Substitutions in a minibinder against methylmalonyl-CoA epimerase

The target was bacterial methylmalonyl-CoA epimerase: MVNRINHVAVVVEDLDTALRFWRDALGLSLHKTEENPGENVNIAFLPVGESEIELLQPTDSDSGIGKYLAKKGQGLHHVCVEVDDIEAAMQRLVEHGIELINDTPRVRDEGTRYAFVHPKSAGGVLVELYQLP

The starting binder was: SRYDATRREMLEEHEDFTRFFDRKRAAVAAAHGGDSESAFEELDDDFLLLASMLSLFFGQEFYRLAKEWLAEYRAAHQ

A model of the two together, with the target as the first chain:
């Protein structure tokens, strides 16, 4: 069962420009920014209730995320939803003919379990499933 | 960060993406009724686009490997 949206990630060309809409005009708070040179991205985190908008700025046009921006332009990158039981959610998706990227849930160090759904089944949107500890 | 943790974990388990890619190749080929040129073109677009999206979680080394693997696949099916 899906509980809520955990976060929505949006690829942008420039964080300062994007924040003029998301923070200044729309009124969201900026919680933090992170520079992730290993991932070639800078990320701004903007809480919305129990959810979060994540703004992703590629820092290297030759990186994977940079090539994604070049090919698709600015816009939605992925949506992450929280589920009660990730194995059951994945099984149900398979029973409906939905293609998963990983066959079994992965586990992060802090205990969050996660999986990816192929974007073709969701209109080109990469869907990430989370089960929080 | 969450992205750092996810990236590290996924890099250690590249095998899952390998199996996913193999299933994708087979599905695309079946959908085109064995037309390898059309199937190959669709696979190329889907594979690299997906790899570019997943590079946020899996990193640049993953994206480089995905490109190299597609090149090896093309060479084997020339």
């Amino acid at each position: 069962m899906v509980n809520r949206i955990n976060h929505v990630a949006v690829v942008v060309e420039d964080l300062d420009t994007a924040l003029r809409f998301w923070r200044d005009a729309l009124g969201l708070s900026l919680h933090k920014t992170e520079e992730n040179p290993g991932e070639n991205v800078n990320i701004a985190f903007l809480p919305v209730g129990e959810s979060e908008i994540e703004l992703l700025q590629p820092t290297d046009s030759d990186s994977g995320i940079g090539k994604y921006l070049a090919k698709k332009g600015q816009g939605l990158h992925h949506v992450c939803v929280e589920v009660d039981d990730i194995e059951a959610a994945m099984q149900r998706l398979v029973e409906h003919g939905i293609e998963l990227i990983n066959d079994t849930p992965r586990v992060r160090d802090e205990g969050t379990r996660y999986a990816f759904v192929h974007p073709k089944s969701a209109g080109g949107v990469l869907v990430e499933l989370y089960q929080l500890p | 960060s969450r992205y750092d943790a996810t990236r590290r974990e996924m890099l250690e388990e590249h095998e899952d993406f390998t199996r996913f890619f193999d299933r994708k190749r087979a599905a695309v080929a079946a959908a085109h009724g064995g037309d390898s040129e059309s199937a190959f073109e669709e696979l190329d677009d889907d594979f690299l686009l997906l790899a570019s999206m997943l590079s946020l979680f899996f990193g640049q080394e993953f994206y480089r490997l995905a490109k190299e693997w597609l090149a090896e696949y093309r060479a084997a099916h020339q």

All structures and binding effects described here were predicted by computation, and none was measured.

R7E+F57P was made on the starting design, which served as the template until a variant bettered it. Binder R7, in helix 1, had no lasting target contact, while F57, in helix 2, sat against target H78, F116, L126 and E128. Incorporating the pair was predicted to reduce affinity. Neither new residue engaged the target, and the binder shifted, with its L49 leaving target Y68 and K72. Losing the aromatic ring was the likelier cause, although the substitutions were not separated.

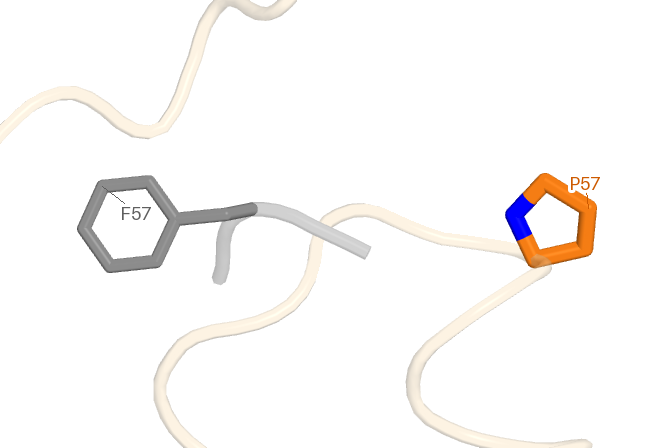
F57P, with the old binder laid onto the new pose, the old side chain gray and the new one orange; target residues, blue in close-ups, are too distant to appear here. Here and below, any dashes link polar atoms that lie close in one sampled model; some don't hold up in repeat predictions, and the text doesn't count them.

A5L+S55T changed binder A5, a loop residue with no regular partner, and S55, which touched target G64 and hydrogen-bonded to the backbone of I65. The variant was modelled to bind less strongly than the template. T55 kept both interactions, while binder Y63 lost touch with target S63. The extra methyl group may have disturbed the local fit, but the contacts gave no clear explanation.

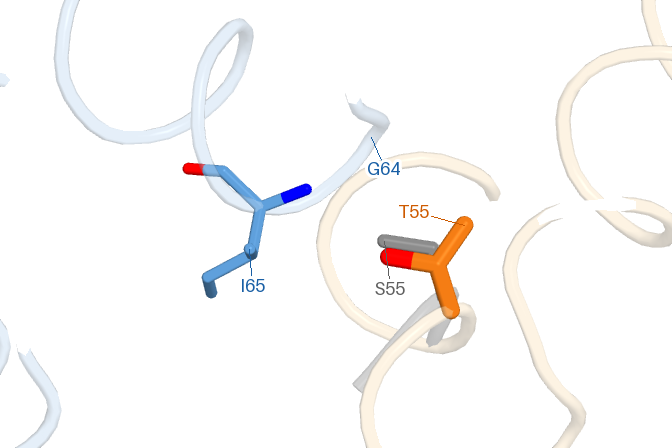
S55T beside target G64 and I65.

Y63H replaced a helix 3 tyrosine that lay across target S63, G64 and K67. The variant showed poorer predicted binding. It could not be placed reliably on the target, so the histidine's contacts were unknown. A smaller, more polar ring would plausibly cover less of the surface around the glycine.

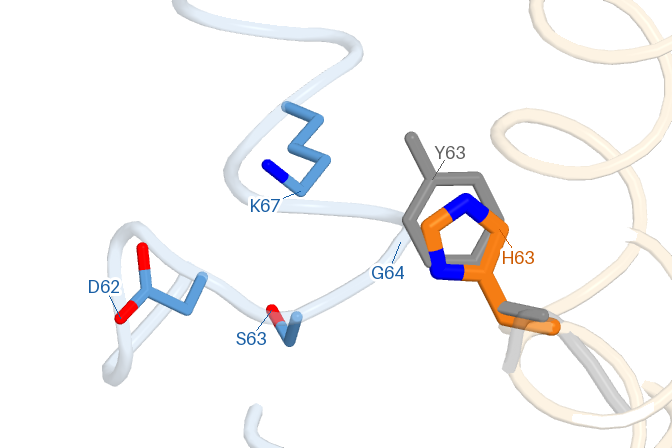
Y63H with target D62, S63, G64 and K67.

D45E lengthened a helix 2 aspartate that only grazed target K71. Bearing this substitution, the binder was predicted to bind with about the same strength, and the template was kept. Glutamate made equally marginal contact with the lysine, so the extra methylene apparently offered little at this edge of the interface.

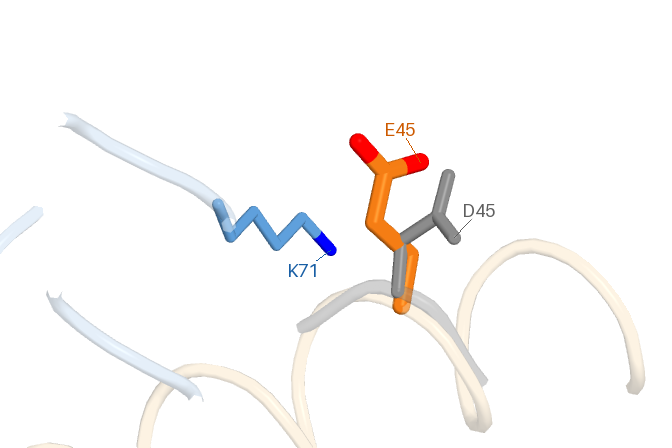
D45E near target K71.

R7V+D46L put hydrophobic side chains in place of two charged binder residues, neither in steady contact with the target. Computed affinity fell far below that of the template, and no dependable pose emerged. The template's contacts did not explain this. Binder D46 did lie near target H118 and K120, however, where an acid might be more welcome than a leucine.

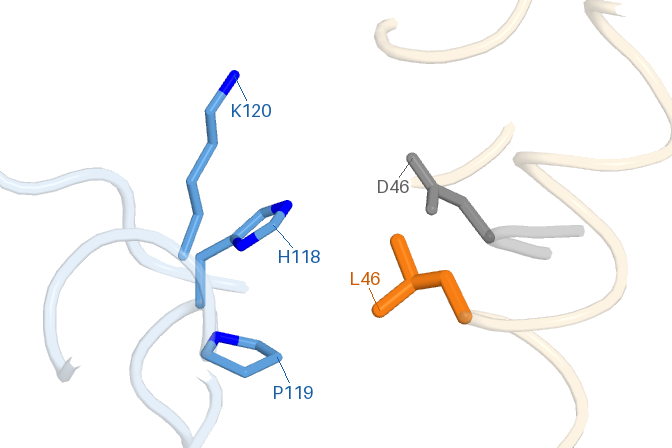
D46L near target H118, P119 and K120.

F57D exchanged the binder ring held among target H78, F116, L126 and E128 for a short carboxylate. The predicted outcome was a large loss of binding, with no well-defined complex. Aspartate would give up the hydrophobic packing and bring a negative charge close to target E128, and both probably counted against it.

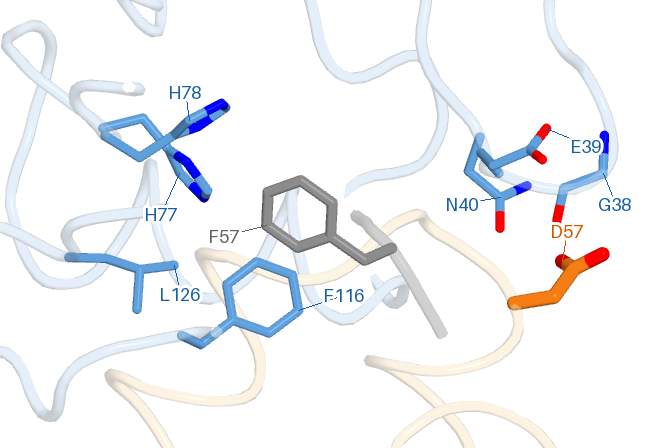
F57D laid onto the template's pose, with target residues including H77, H78, F116 and L126.

L50T altered a helix 2 leucine that rested against target I101 and P119. Introducing threonine was predicted to boost affinity, and this variant became the template. T50 still touched I101 and added a hydrogen bond to target H118. Elsewhere, binder K24 and D45 formed salt bridges with target E99 and K71, respectively, and binder R23 bonded to the backbone of target L100. A small side chain with both a methyl and a hydroxyl seemed to suit this partly polar patch, perhaps also letting its neighbours settle closer.

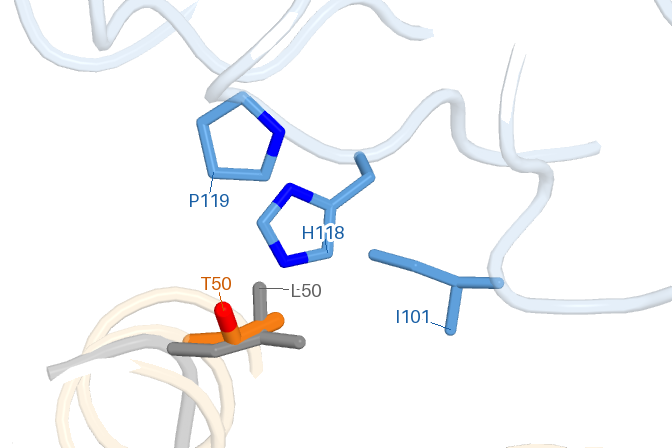
L50T with target I101, H118 and P119.

S52H+G59I enlarged two small binder residues. S52 sat against target G64, and G59, in the loop after helix 2, brushed target G38 and E39. The variant was computed to bind far less strongly than the template and had no trustworthy pose. Histidine may have been too bulky for so close an approach, or isoleucine may have strained a turn that needed glycine's flexibility.

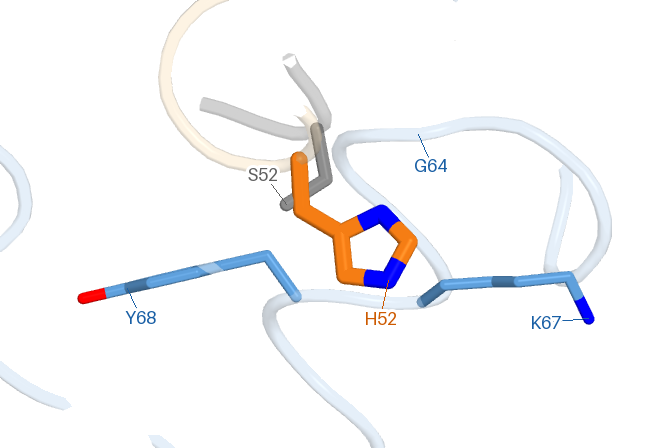
S52H with target G64, K67 and Y68.

R19L removed a helix 1 arginine that formed a salt bridge with target D103. The variant showed weaker binding in the prediction. Leucine still touched D103 but could not pair with its charge, and the bridge from binder K24 to target E99 also went. New contacts at the binder's N-terminus, including R2 with target E54, apparently did not compensate.

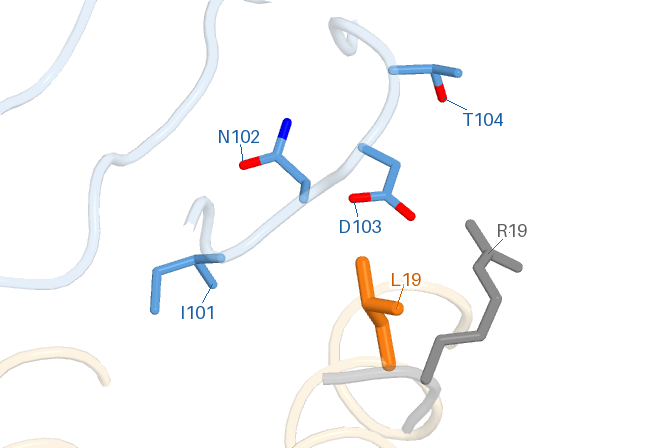
R19L with target I101, N102, D103 and T104.

F57Y+F58R changed adjacent binder phenylalanines: F57, lodged among target H78, F116, L126 and E128, and F58, which leaned on target R106 and F116. With both substitutions, the binder was expected to bind much less strongly, and its placement was uncertain. Arginine would face the like charge of target R106, while tyrosine would need room for its hydroxyl. Either could have contributed.

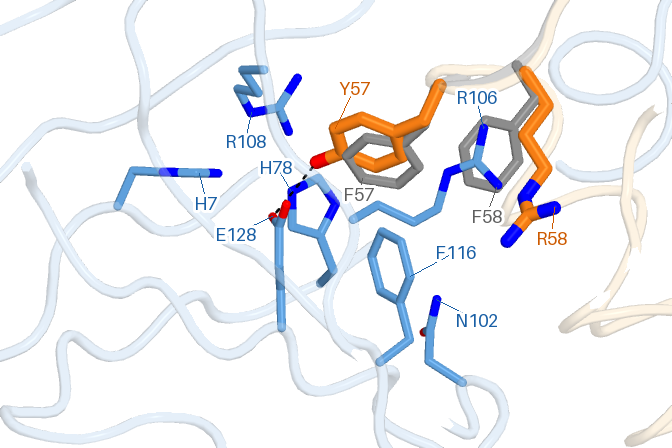
F57Y+F58R with target residues including H78, R106, R108, F116 and E128.

D45E+D46A changed two helix 2 acids, both engaged in the T50 template. Binder D45 paired with target K71, and D46 hydrogen-bonded to target H118 and formed a salt bridge with K120. Predicted affinity decreased sharply relative to the template. E45 kept its bridge, whereas A46 made no lasting contact. Since D45E alone had been neutral, albeit on the earlier template, the missing carboxylate at position 46 was the likelier cause.

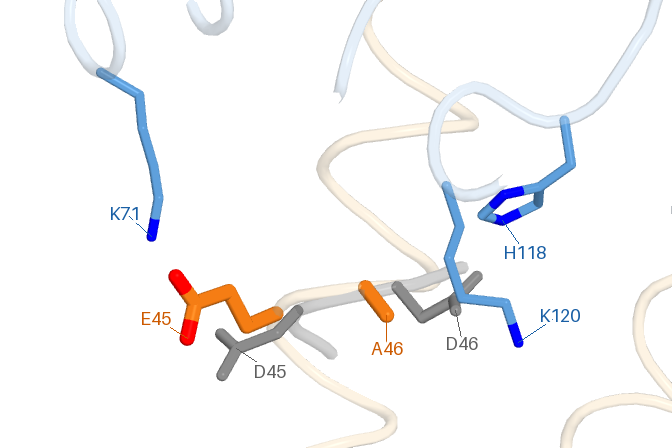
D45E+D46A with target K71, H118 and K120.

S55T, this time alone, replaced the binder serine that hydrogen-bonded to the backbone of target I65. The computed result was a loss of binding. Threonine touched target G64 but lacked that bond, and binder D46 lost its salt bridge to target K120. The earlier T55 variant had kept the hydrogen bond and still fared worse, so the shared problem may have been a branched side chain crowding the target backbone.

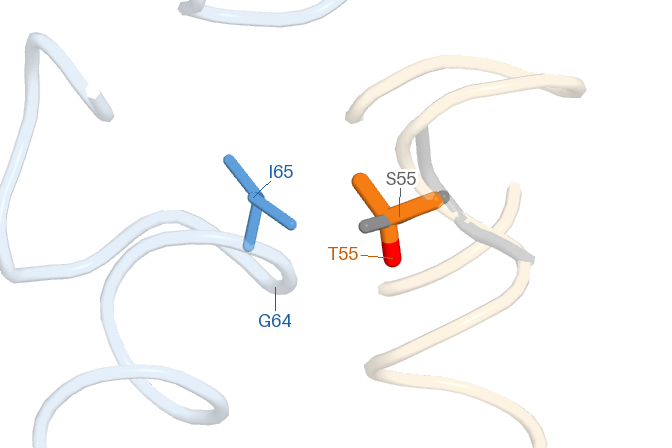
S55T with target G64 and I65.

L56M+F57Y changed binder L56, which nestled against the target's V41, L56 and H77, along with F57 in its pocket of target H78, F116, L126 and E128. Incorporating both was predicted to lower affinity. M56 met target L56, I65 and H78, while Y57 hydrogen-bonded to target H78 and E128 but no longer touched L126. The polar bonds may not have repaid the cost of burying a hydroxyl and rearranging the packing, though neither substitution was tested alone.

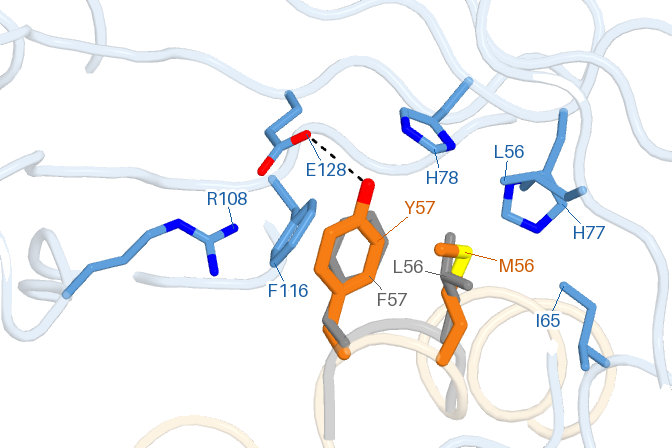
L56M+F57Y with target residues including L56, I65, H78, F116 and E128.

R19N put a short, neutral amide in place of the binder arginine paired with target D103. In the model, the variant bound less strongly than the template. N19 hydrogen-bonded to D103, but the salt bridge was gone, as was contact between binder F17 and target I101. Taken with R19L, this suggested that the position needed arginine's charge, its reach, or both.

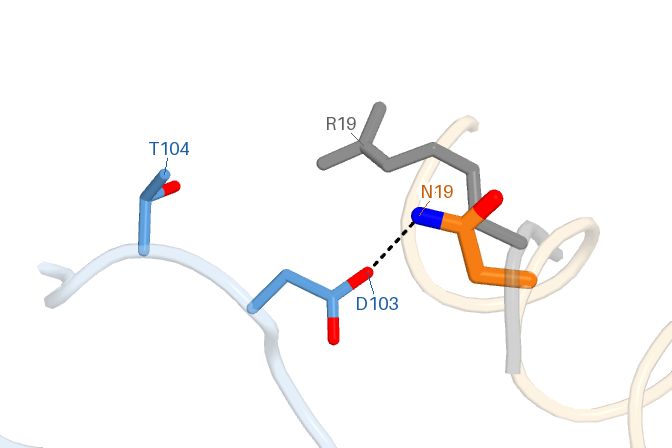
R19N with target D103 and T104.

F57N+Y63F altered two binder aromatics, F57 in the pocket around target F116 and L126, and Y63 over target S63, G64 and K67. The variant showed far poorer predicted binding and gave no reliable complex. Losing the ring at position 57 was a plausible cause, given F57D, but the cost of removing the tyrosine hydroxyl remained unknown.

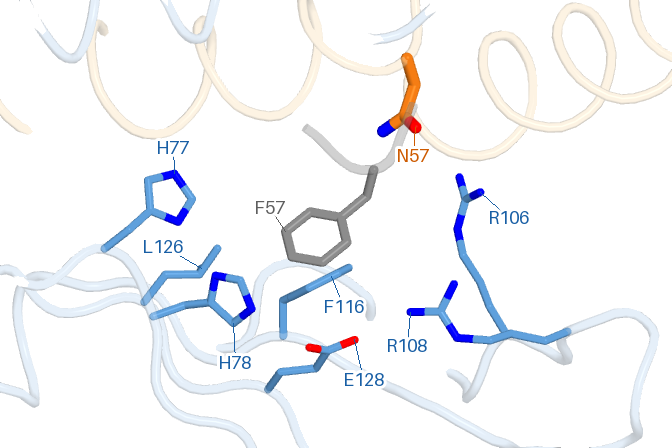
F57N laid onto the template's pose, with target residues including H78, F116, L126 and E128.

Q60D changed a glutamine at the start of helix 3 that touched target S63 and hydrogen-bonded to the backbone of G64. Bearing aspartate, the binder was predicted to bind more strongly, and Q60D joined L50T in the template. D60 preserved both interactions and added a hydrogen bond to target N40 and a backbone-to-backbone bond with target G38. The shorter side chain probably let this end of the helix draw nearer to that target loop.

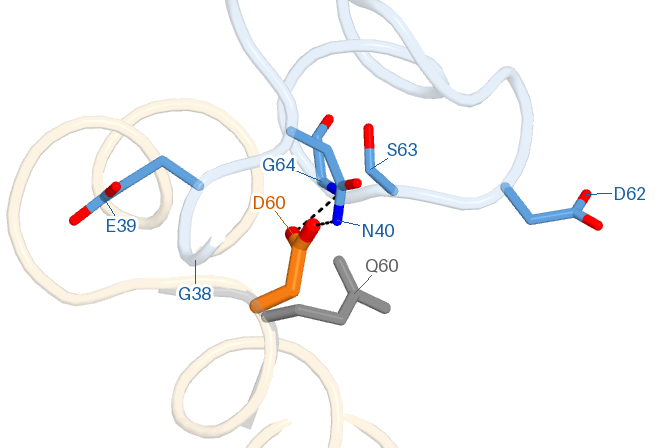
Q60D with target G38, E39, N40, D62, S63 and G64.

F58Y+G59N changed binder F58, which lay against target R106 and F116, and G59, which skimmed target G38 and E39. Modelled affinity dropped steeply compared with the template. Yet Y58 kept its packing and gained a hydrogen bond to R106, and N59 stayed at the margin, so the contacts did not account for the result. Both variants that replaced G59 fared very badly, hinting that the turn favored glycine, but each carried a second substitution.

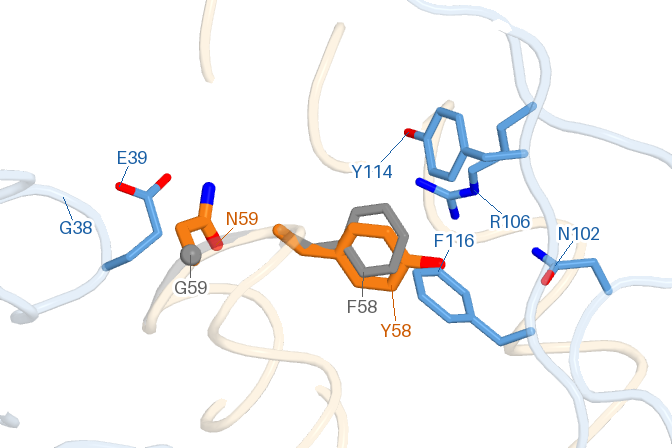
F58Y+G59N with target G38, E39, N102, R106, Y114 and F116.

E13Q+L56V neutralized binder E13, in glancing contact with target R106, and shortened binder L56, which met the target's V41, L56 and H77. The predicted outcome was no real change in binding, and the template was retained. Q13 had no steady partner, while V56 touched target V41 and I65. The site seemed able to accept a smaller aliphatic side chain by offering it different neighbours.

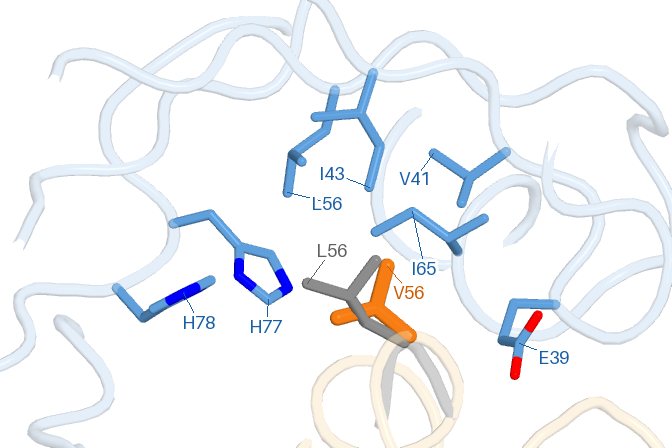
L56V with target residues including V41, L56, I65 and H77.

R25F+S38A changed binder R25 in helix 1 and S38 in helix 2, neither of which had lasting contact with the target. Incorporating the pair was predicted to boost affinity greatly, and both were carried forward. The new residues did not engage the target either. Instead, binder R2 settled against target H7 and formed salt bridges with E52 and E54, while some interactions lapsed, including that of binder D45 with target K71. The effect was presumably indirect, perhaps through helix stability or packing within the binder, and could not be assigned to either substitution.

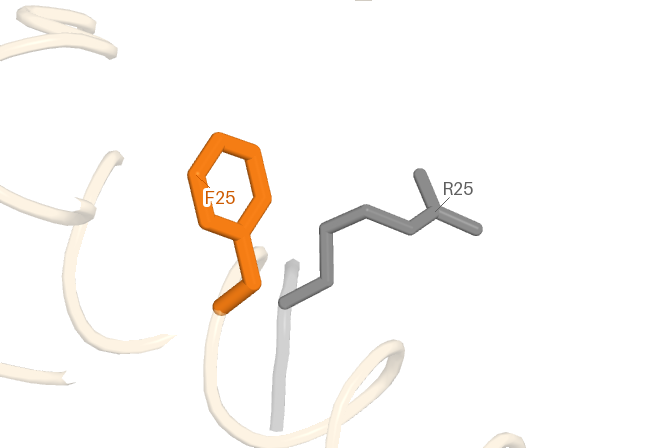
R25F, with no target residue close enough to be drawn.

The best design overall carried R25F+S38A+L50T+Q60D and was predicted to bind far better than the start, with a confidently modelled interface: SRYDATRREMLEEHEDFTRFFDRKFAAVAAAHGGDSEAAFEELDDDFLLTASMLSLFFGDEFYRLAKEWLAEYRAAHQ

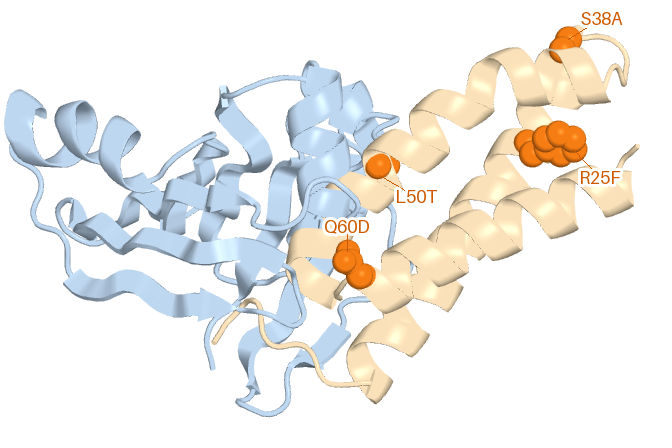
The final complex, with the target pale blue, the binder pale orange and the side chains that differ from the start as orange spheres.

The predictions favored a hydrophobic core on binder helix 2, with M53, L54, F57 and F58 covering the target surface around F116 and L126. Every variant lacking phenylalanine at position 57 fared worse, whereas position 56 appeared to accept leucine or valine. Around that core they favored short polar binder residues: threonine at 50 for target H118, serine at 55 for the target I65 backbone, aspartate at 60 for target N40 and G64, and probably aspartate at 46 near target H118 and K120. They also preferred arginine at 19 opposite target D103, tyrosine at 63 over target G64, and the F25 and A38 pair away from the interface. In the final model, binder R2 and Y3 extended the interface to target H7 and E54, and binder F20 covered target I101, although these positions were never varied. The predictions argued against shortening or neutralizing R19, branching at 55 and putting a charge at 57, and, less certainly, against adding bulk at 52 or 59 or polarity at 58.